Engineer: The target is MarR, the bacterial multiple antibiotic resistance protein. Its sequence is: MPTLELEDCINYLLTTVQHQVFQLMSTALAPYNITPGQYGVLNCLWTGRGDTPKDVAQVLNLETSTVSGLLDKMQKRGVIDRMTNTADRRGIQILLTPEGEALREPISAAIRDVNAQVLSDLSPEEAAGLLSGLRSLMSRLCCQVEP

The starting design is a 92-residue minibinder: SKEEFFKAVEEFIEEAEKYIESLEEEKKKYEELGEKSPSGIDYSLAISKLKETAKNLKRALSEAKKGNEEAFLKLILYYEAGKKILEKILSQ

Modelled complex:
């Protein structure tokens, strides 16, 4: 049985490509003092996909301790606030500040530009196949128990 | 009294929401004409900031009325900040 080449190992391919895309994303976000992790939280808030630490952790596939650290820095930055909810036994609601909302359009434009940069080096067929394949994998590997 | 303060916050939320509607109508008018917004005003930014202000005020107000003391303190801060945001928008 032949040894699997690194270039045929799905984990090696994904890790290497993700690392390069992450650098592009970090560079694009730097003018806004937002990290890629913090962008994930903002996206959840802007799109209404989660507004509690638990829900954000679930959507982003992160540990709750990681999300807590992101929220601490984002609150100090002034882009979010947190408030307890008497009727909600989960305890904490994440609030998007007006400053955090103001970042939506410029950051969304920057991220669209990153996506265009990453995909423009591929043929249209390669780009479509890549996106379709990644979405299918996400559906199968990440679509598990929802809270 | 807390009741008088809650009333003032409710009136501010209503004022902000009416102004949002006015800004949305002006934005739609310029979009239909294919024109940029007038110099010195960014309708999308102003609308977005006011909407988040009103949303946060409504959420904090609801919790404060239930006796949530943290929410009451945040309501005071959000109300003061909201008045400054609206004042800045109106001064443009």
């Amino acid at each position: 049985m032949p040894t699997l080449e690194l270039e045929d190992c799905i984990n090696y391919l994904l890790t290497t490509v993700q690392h390069q895309v992450f650098q592009l994303m970090s560079t694009a976000l730097a003018p806004y003092n937002i990290t890629p992790g913090q962008y994930g939280v903002l996206n959840c808030l802007w799109t209404g996909r989660g507004d509690t630490p638990k829900d954000v952790a679930q959507v982003l596939n992160l540990e709750t301790s990681t999300v807590s650290g992101l929220l601490d820095k984002m609150q100090k930055r002034g882009v979010i606030d947190r408030m307890t909810n008497t009727a909600d036994r989960r305890g904490i609601q994440i609030l998007l500040t007006p400053e955090g909302e103001a970042l939506r359009e410029p950051i969304s434009a920057a991220i669209r530009d990153v996506n265009a940069q990453v995909l423009s080096d591929l043929s249209p067929e390669e780009a479509a196949g890549l996106l379709s394949g990644l979405r299918s994998l996400m559906s199968r590997l990440c679509c598990q128990v929802e809270p | 009294s807390k009741e008088e303060f809650f009333k003032a916050v409710e009136e501010f939320i209503e004022e902000a929401e009416k102004y949002i509607e006015s800004l949305e109508e002006e934005k739609k008018k310029y979009e239909e004409l294919g024109e940029k917004s007038p110099s010195g005003i960014d309708y999308s930014l102003a609308i977005s900031k006011l909407k988040e202000t009103a949303k946060n005020l409504k959420r904090a107000l609801s919790e404060a009325k239930k006796g949530n003391e943290e929410a009451f303190l945040k309501l005071i801060l959000y109300y003061e900040a909201g008045k400054k945001i609206l004042e800045k928008i109106l001064s443009q």

Where does it sit?

Analyst: Its second and third helices lie across the target's strands, around D81, M83 and L95, and reach a target helix carrying P98, E101, R104 and E105. All structures and binding outcomes here are computed, not measured. Residues belong to the binder unless I assign them to the target.

Engineer: True or false: L45K+K74R binds less tightly than the starting design.

Analyst: True, it is predicted to bind less tightly. In the start, L45 rests against target A102, while K74 forms a salt bridge with target D81. The variant cannot be placed reliably, so its new contacts are unknown and neither mutation can be singled out.

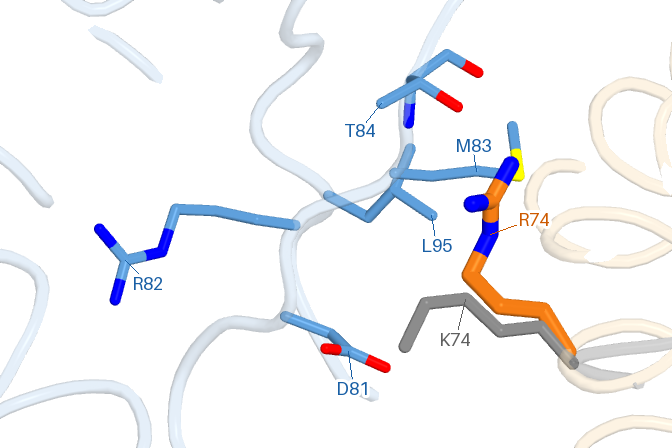
K74R overlaid on the earlier pose near target D81 and M83, with the old side chain gray, the new one orange and target residues blue. The close-ups each come from a single predicted structure, whose polar contacts are dashed; the description keeps to bonds found in a majority of the models.

Engineer: What is the net effect of K49L+E63D?

Analyst: A net loss in predicted binding. K49 originally touches target P98, and E63 hydrogen-bonds to T86 in a target loop. The shorter aspartate might not reach that loop, but the variant's placement is too uncertain to tell.

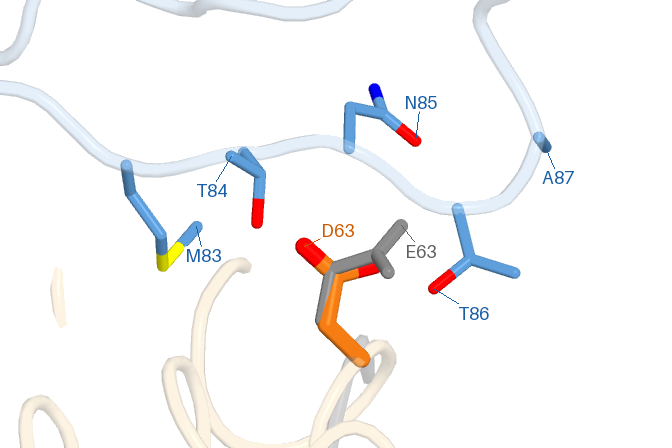
E63D overlaid on the earlier pose near target N85 and T86.

Engineer: Suppose someone swaps in L45K+E63D. Is that an upgrade?

Analyst: No, a predicted downgrade. It puts a charge where leucine meets target A102 and shortens the side chain reaching target T86. No dependable pose emerges, and since neither mutation appears alone, their effects remain entangled.

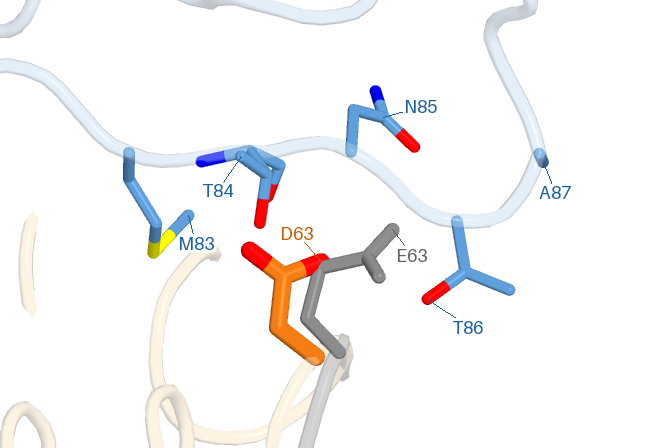
E63D superimposed on the earlier pose beside target T84, N85 and T86.

Engineer: True or false: N68T+E70S weakens binding.

Analyst: True, according to the prediction. N68, in a binder loop, and E70, on the third helix, both hydrogen-bond to the backbone of target T84. Threonine and serine remain polar but may lack the reach, though there is no trustworthy structure to check.

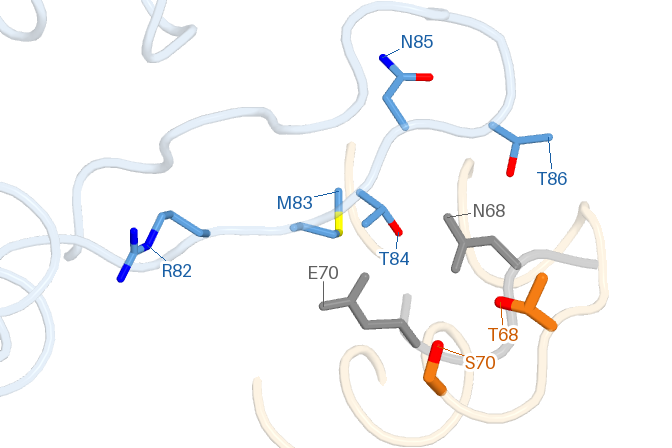
N68T+E70S overlaid on the earlier pose near target M83, T84 and N85.

Engineer: What does E63Q+I85W do on balance?

Analyst: It lowers predicted binding. Glutamine removes the charge beside target T86, and tryptophan adds bulk where I85 meets target P98. Either could disturb the fit, but how this variant sits is unresolved.

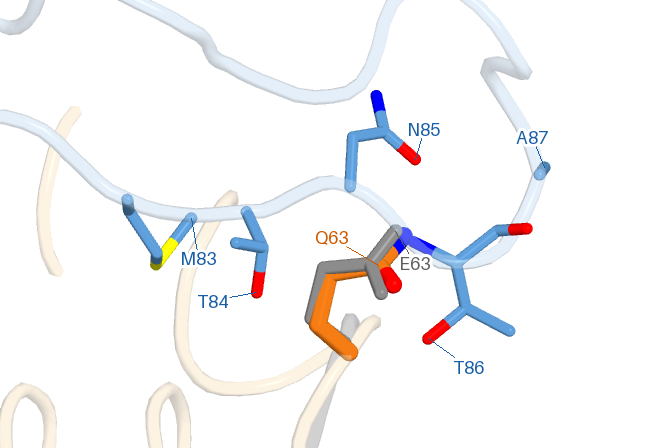
E63Q overlaid on the earlier pose near target N85 and T86.

Engineer: Would S48I+K74R be an upgrade?

Analyst: No, a computed downgrade, again without a reliable pose. Isoleucine lacks the hydroxyl that suits S48's hydrogen bond to target E101, while arginine keeps the charge facing target D81 but changes its shape. The start remains the current lead.

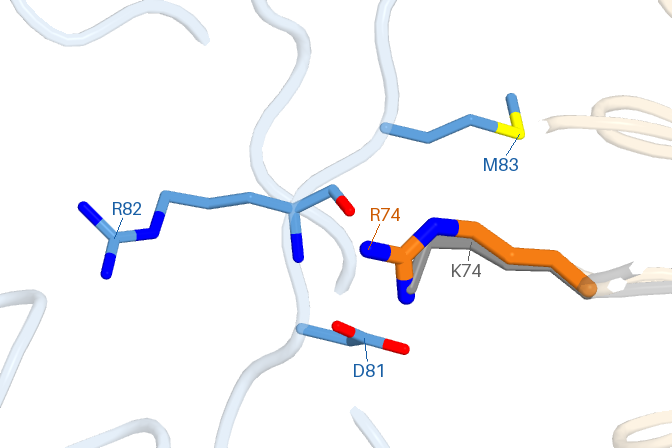
K74R superimposed on the earlier pose beside target D81, R82 and M83.

Engineer: True or false: E52N+R59L binds less tightly than the current lead.

Analyst: False; it is predicted to bind far more tightly. On the second helix, E52 sits close to target E101, acid against acid. Neutral asparagine removes that repulsion and hydrogen-bonds to the backbone of target L96. R59 gives up its salt bridge with target D51, but K55 takes over that partner, and L59 nestles among target M83, N85, Q93 and L95. Charge relief and better packing both plausibly help, though the trial cannot separate them. Both mutations carry forward.

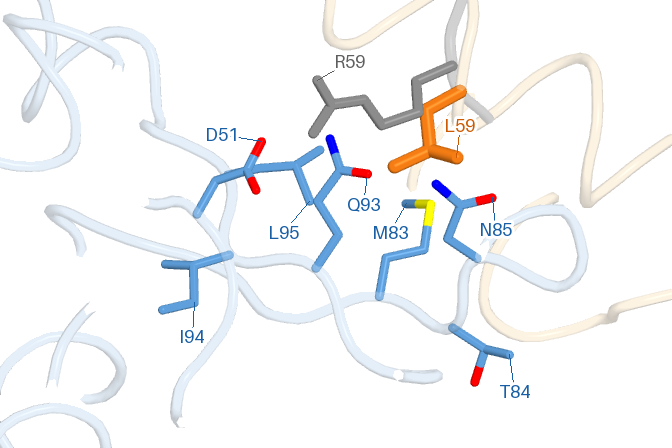
R59L with target D51, M83, N85, Q93 and L95.

Engineer: What is the net effect of adding A60L?

Analyst: A net gain in predicted binding. Alanine touches only target M83, whereas leucine reaches target L95 too. Neighbouring contacts shift, with L59 leaving target M83 and N85. The larger side chain probably covers this hydrophobic patch on the strands more fully. A60L joins the current lead.

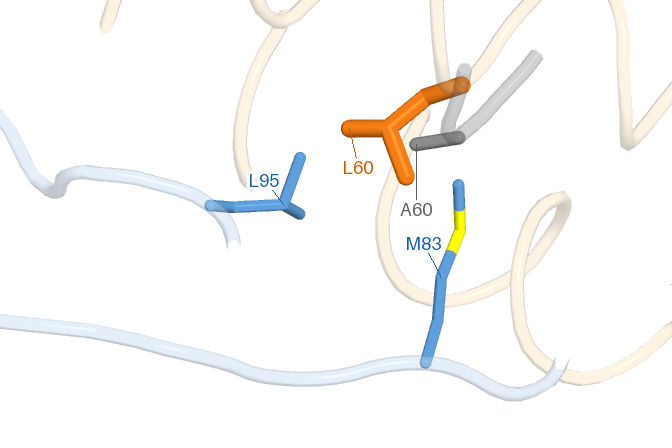
A60L with target M83 and L95.

Engineer: Suppose K29L goes in. Is that an upgrade?

Analyst: No, a predicted downgrade. This position is on the first helix, and neither lysine nor leucine makes lasting contact with the target, so the contacts don't explain the result.

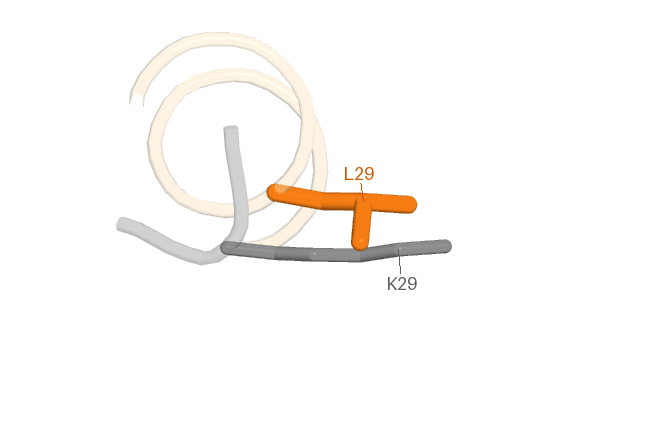
K29L, with no target residue close enough to be drawn.

Engineer: True or false: L59W+E70Y binds less tightly than the current lead.

Analyst: True, far less tightly in the prediction. Tryptophan extends beyond target L95 to touch target M83, N85 and Q93. Tyrosine stays against target M83 but loses E70's hydrogen bonds to target T84, and S48 and N52 lose hydrogen bonds as well. Broader packing apparently fails to compensate, although either mutation could be responsible.

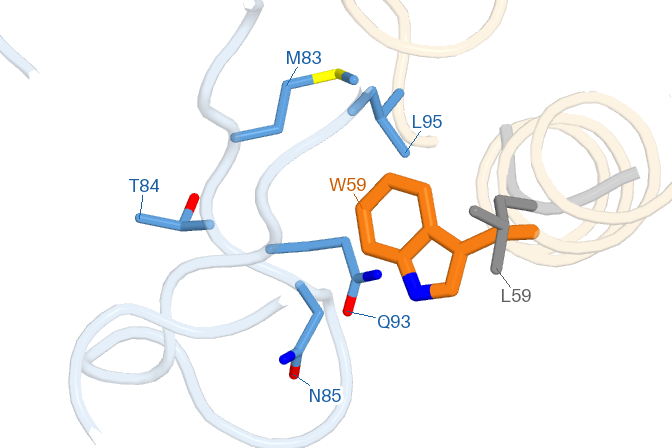
L59W with target M83, N85, Q93 and L95.

Engineer: What is the overall effect of K74E?

Analyst: A large loss in predicted binding. K74, on the third helix, pairs with target D81, and glutamate reverses its charge. The variant has no credible pose, but the likely cause is that an attraction becomes a repulsion.

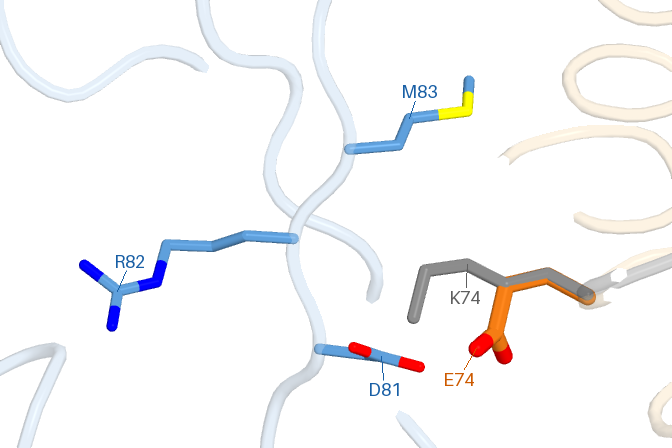
K74E overlaid on the earlier pose near target D81, R82 and M83.

Engineer: Would swapping in N68H improve things?

Analyst: No, it is a modelled downgrade. Asparagine hydrogen-bonds to the backbone of target T84, while histidine only grazes target T86. The ring seems unable to reproduce that bond's geometry, and the variant falls behind even though L59 regains contact with target M83.

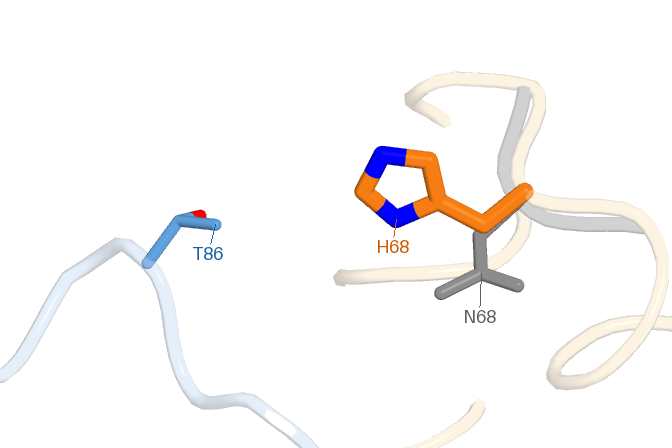
N68H near target T86, with the old binder overlaid on the new pose.

Engineer: True or false: E70L+Y78M loosens binding.

Analyst: True, and by a large predicted margin. Leucine loses E70's hold on target M83 and T84. Methionine lies against target P98 but cannot replace the tyrosine's hydrogen bond to target D81. Both mutations remove polar contacts from the third helix, which may explain their joint cost.

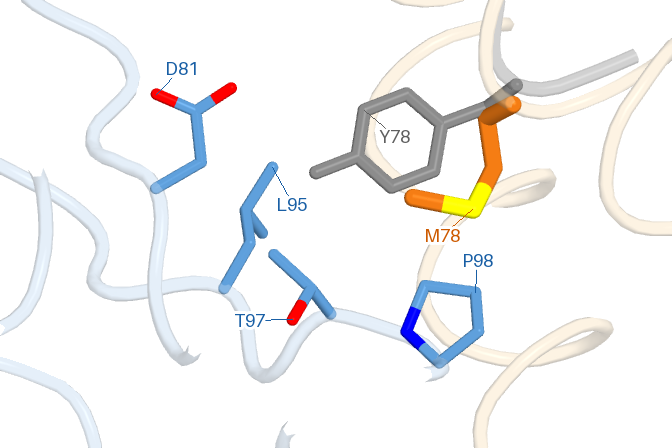
Y78M with target D81, L95, T97 and P98.

Engineer: What is the net effect of N56Y+Y78N?

Analyst: A large net loss in computed binding. N56 hydrogen-bonds to the backbone of target L96, where tyrosine may be too bulky. Asparagine at 78 may be too short to reach target D81. Both ideas are inferences from the current lead, as the variant's position is uncertain.

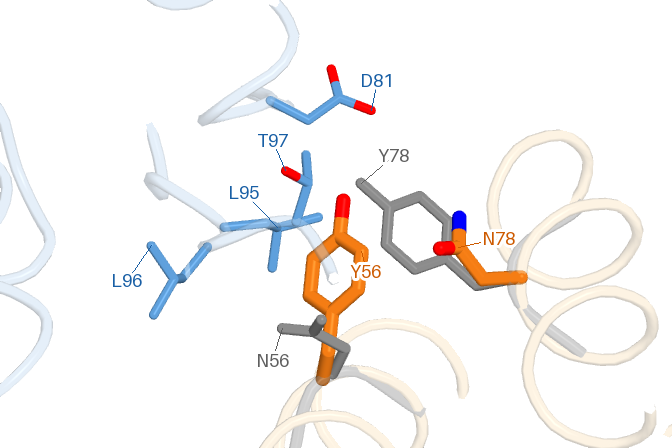
N56Y+Y78N overlaid on the earlier pose near target D81, L95 and L96.

Engineer: Suppose someone introduces L45D+A71S. Is that an upgrade?

Analyst: Yes, a predicted upgrade. L45 merely brushes target E105, whereas aspartate forms a salt bridge with target R104, despite the like charge of target E105 nearby. S48 trades its hydrogen bond to target E101 for one to the backbone of target W46, N52 releases target L96, and D42 no longer lies near target E105. Position 71 scarcely touches target M83 before or after. The salt bridge is a plausible explanation, but no variant isolates it. Both mutations enter the current lead.

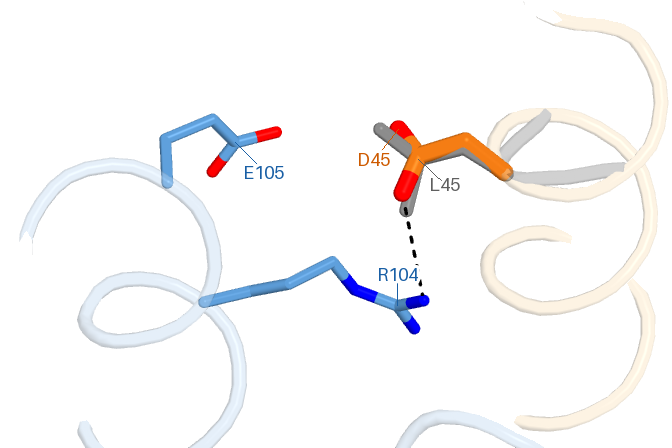
L45D near target R104 and E105, with the old binder overlaid on the new pose.

Engineer: True or false: K49P+K74R binds less tightly than the current lead.

Analyst: True, weaker binding is predicted. Arginine preserves the salt bridge with target D81. Proline touches target E101 and R104 but gives up K49's salt bridge with target E105. K88 picks up that partner, while D45 loses its bridge to target R104. Proline may distort the second helix, though arginine isn't cleared, since every variant containing K74R fares worse.

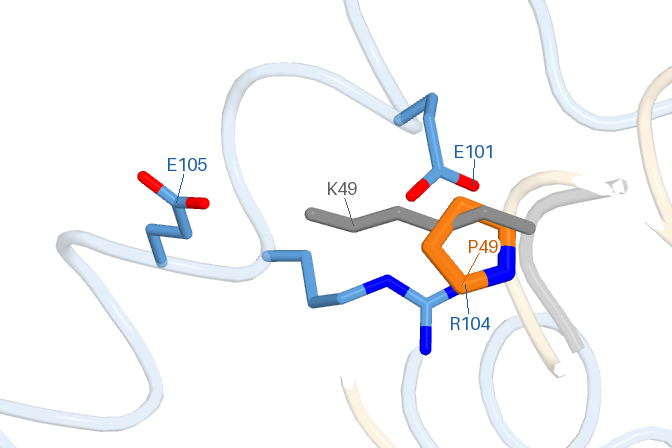
K49P with target E101, R104 and E105.

Engineer: Which design is best overall?

Analyst: The one carrying L45D+E52N+R59L+A60L+A71S, predicted to bind far better than the start. Its sequence is: SKEEFFKAVEEFIEEAEKYIESLEEEKKKYEELGEKSPSGIDYSDAISKLKNTAKNLKLLLSEAKKGNEESFLKLILYYEAGKKILEKILSQ

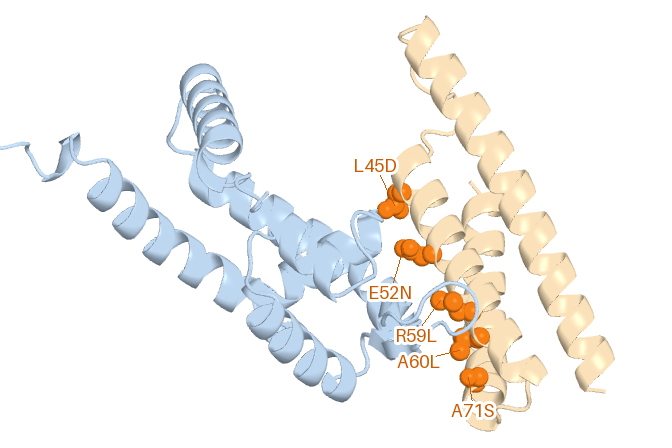
The whole final complex, with the target pale blue, the binder pale orange and side chains that differ from the start as orange spheres.

Engineer: So what does this target want from a binder?

Analyst: The predictions favor a hydrophobic centre surrounded by matched polar groups. Leucines at 59 and 60 cover the patch around target M83 and L95. Lysines at 49, 55 and 74 pair with target E105, D51 and D81 respectively, and aspartate at 45 meets target R104.

They also favor hydrogen-bonding side chains of suitable length. In the best design, S48, N52 and N56 reach the target backbone, E63 and K66 bond to target T86, and Y78 bonds to target D81 while lying against target L95 and P98. N68 and E70 seem worth keeping, although their earlier bonds to target T84 are absent from the final model.

The clearest thing to avoid is an acid at 74. With less certainty, because the mutations come in pairs, the predictions also disfavor an acid at 52, bulky aromatics at 56 or 59, proline at 49, and shorter or nonpolar replacements at 63, 70 and 78.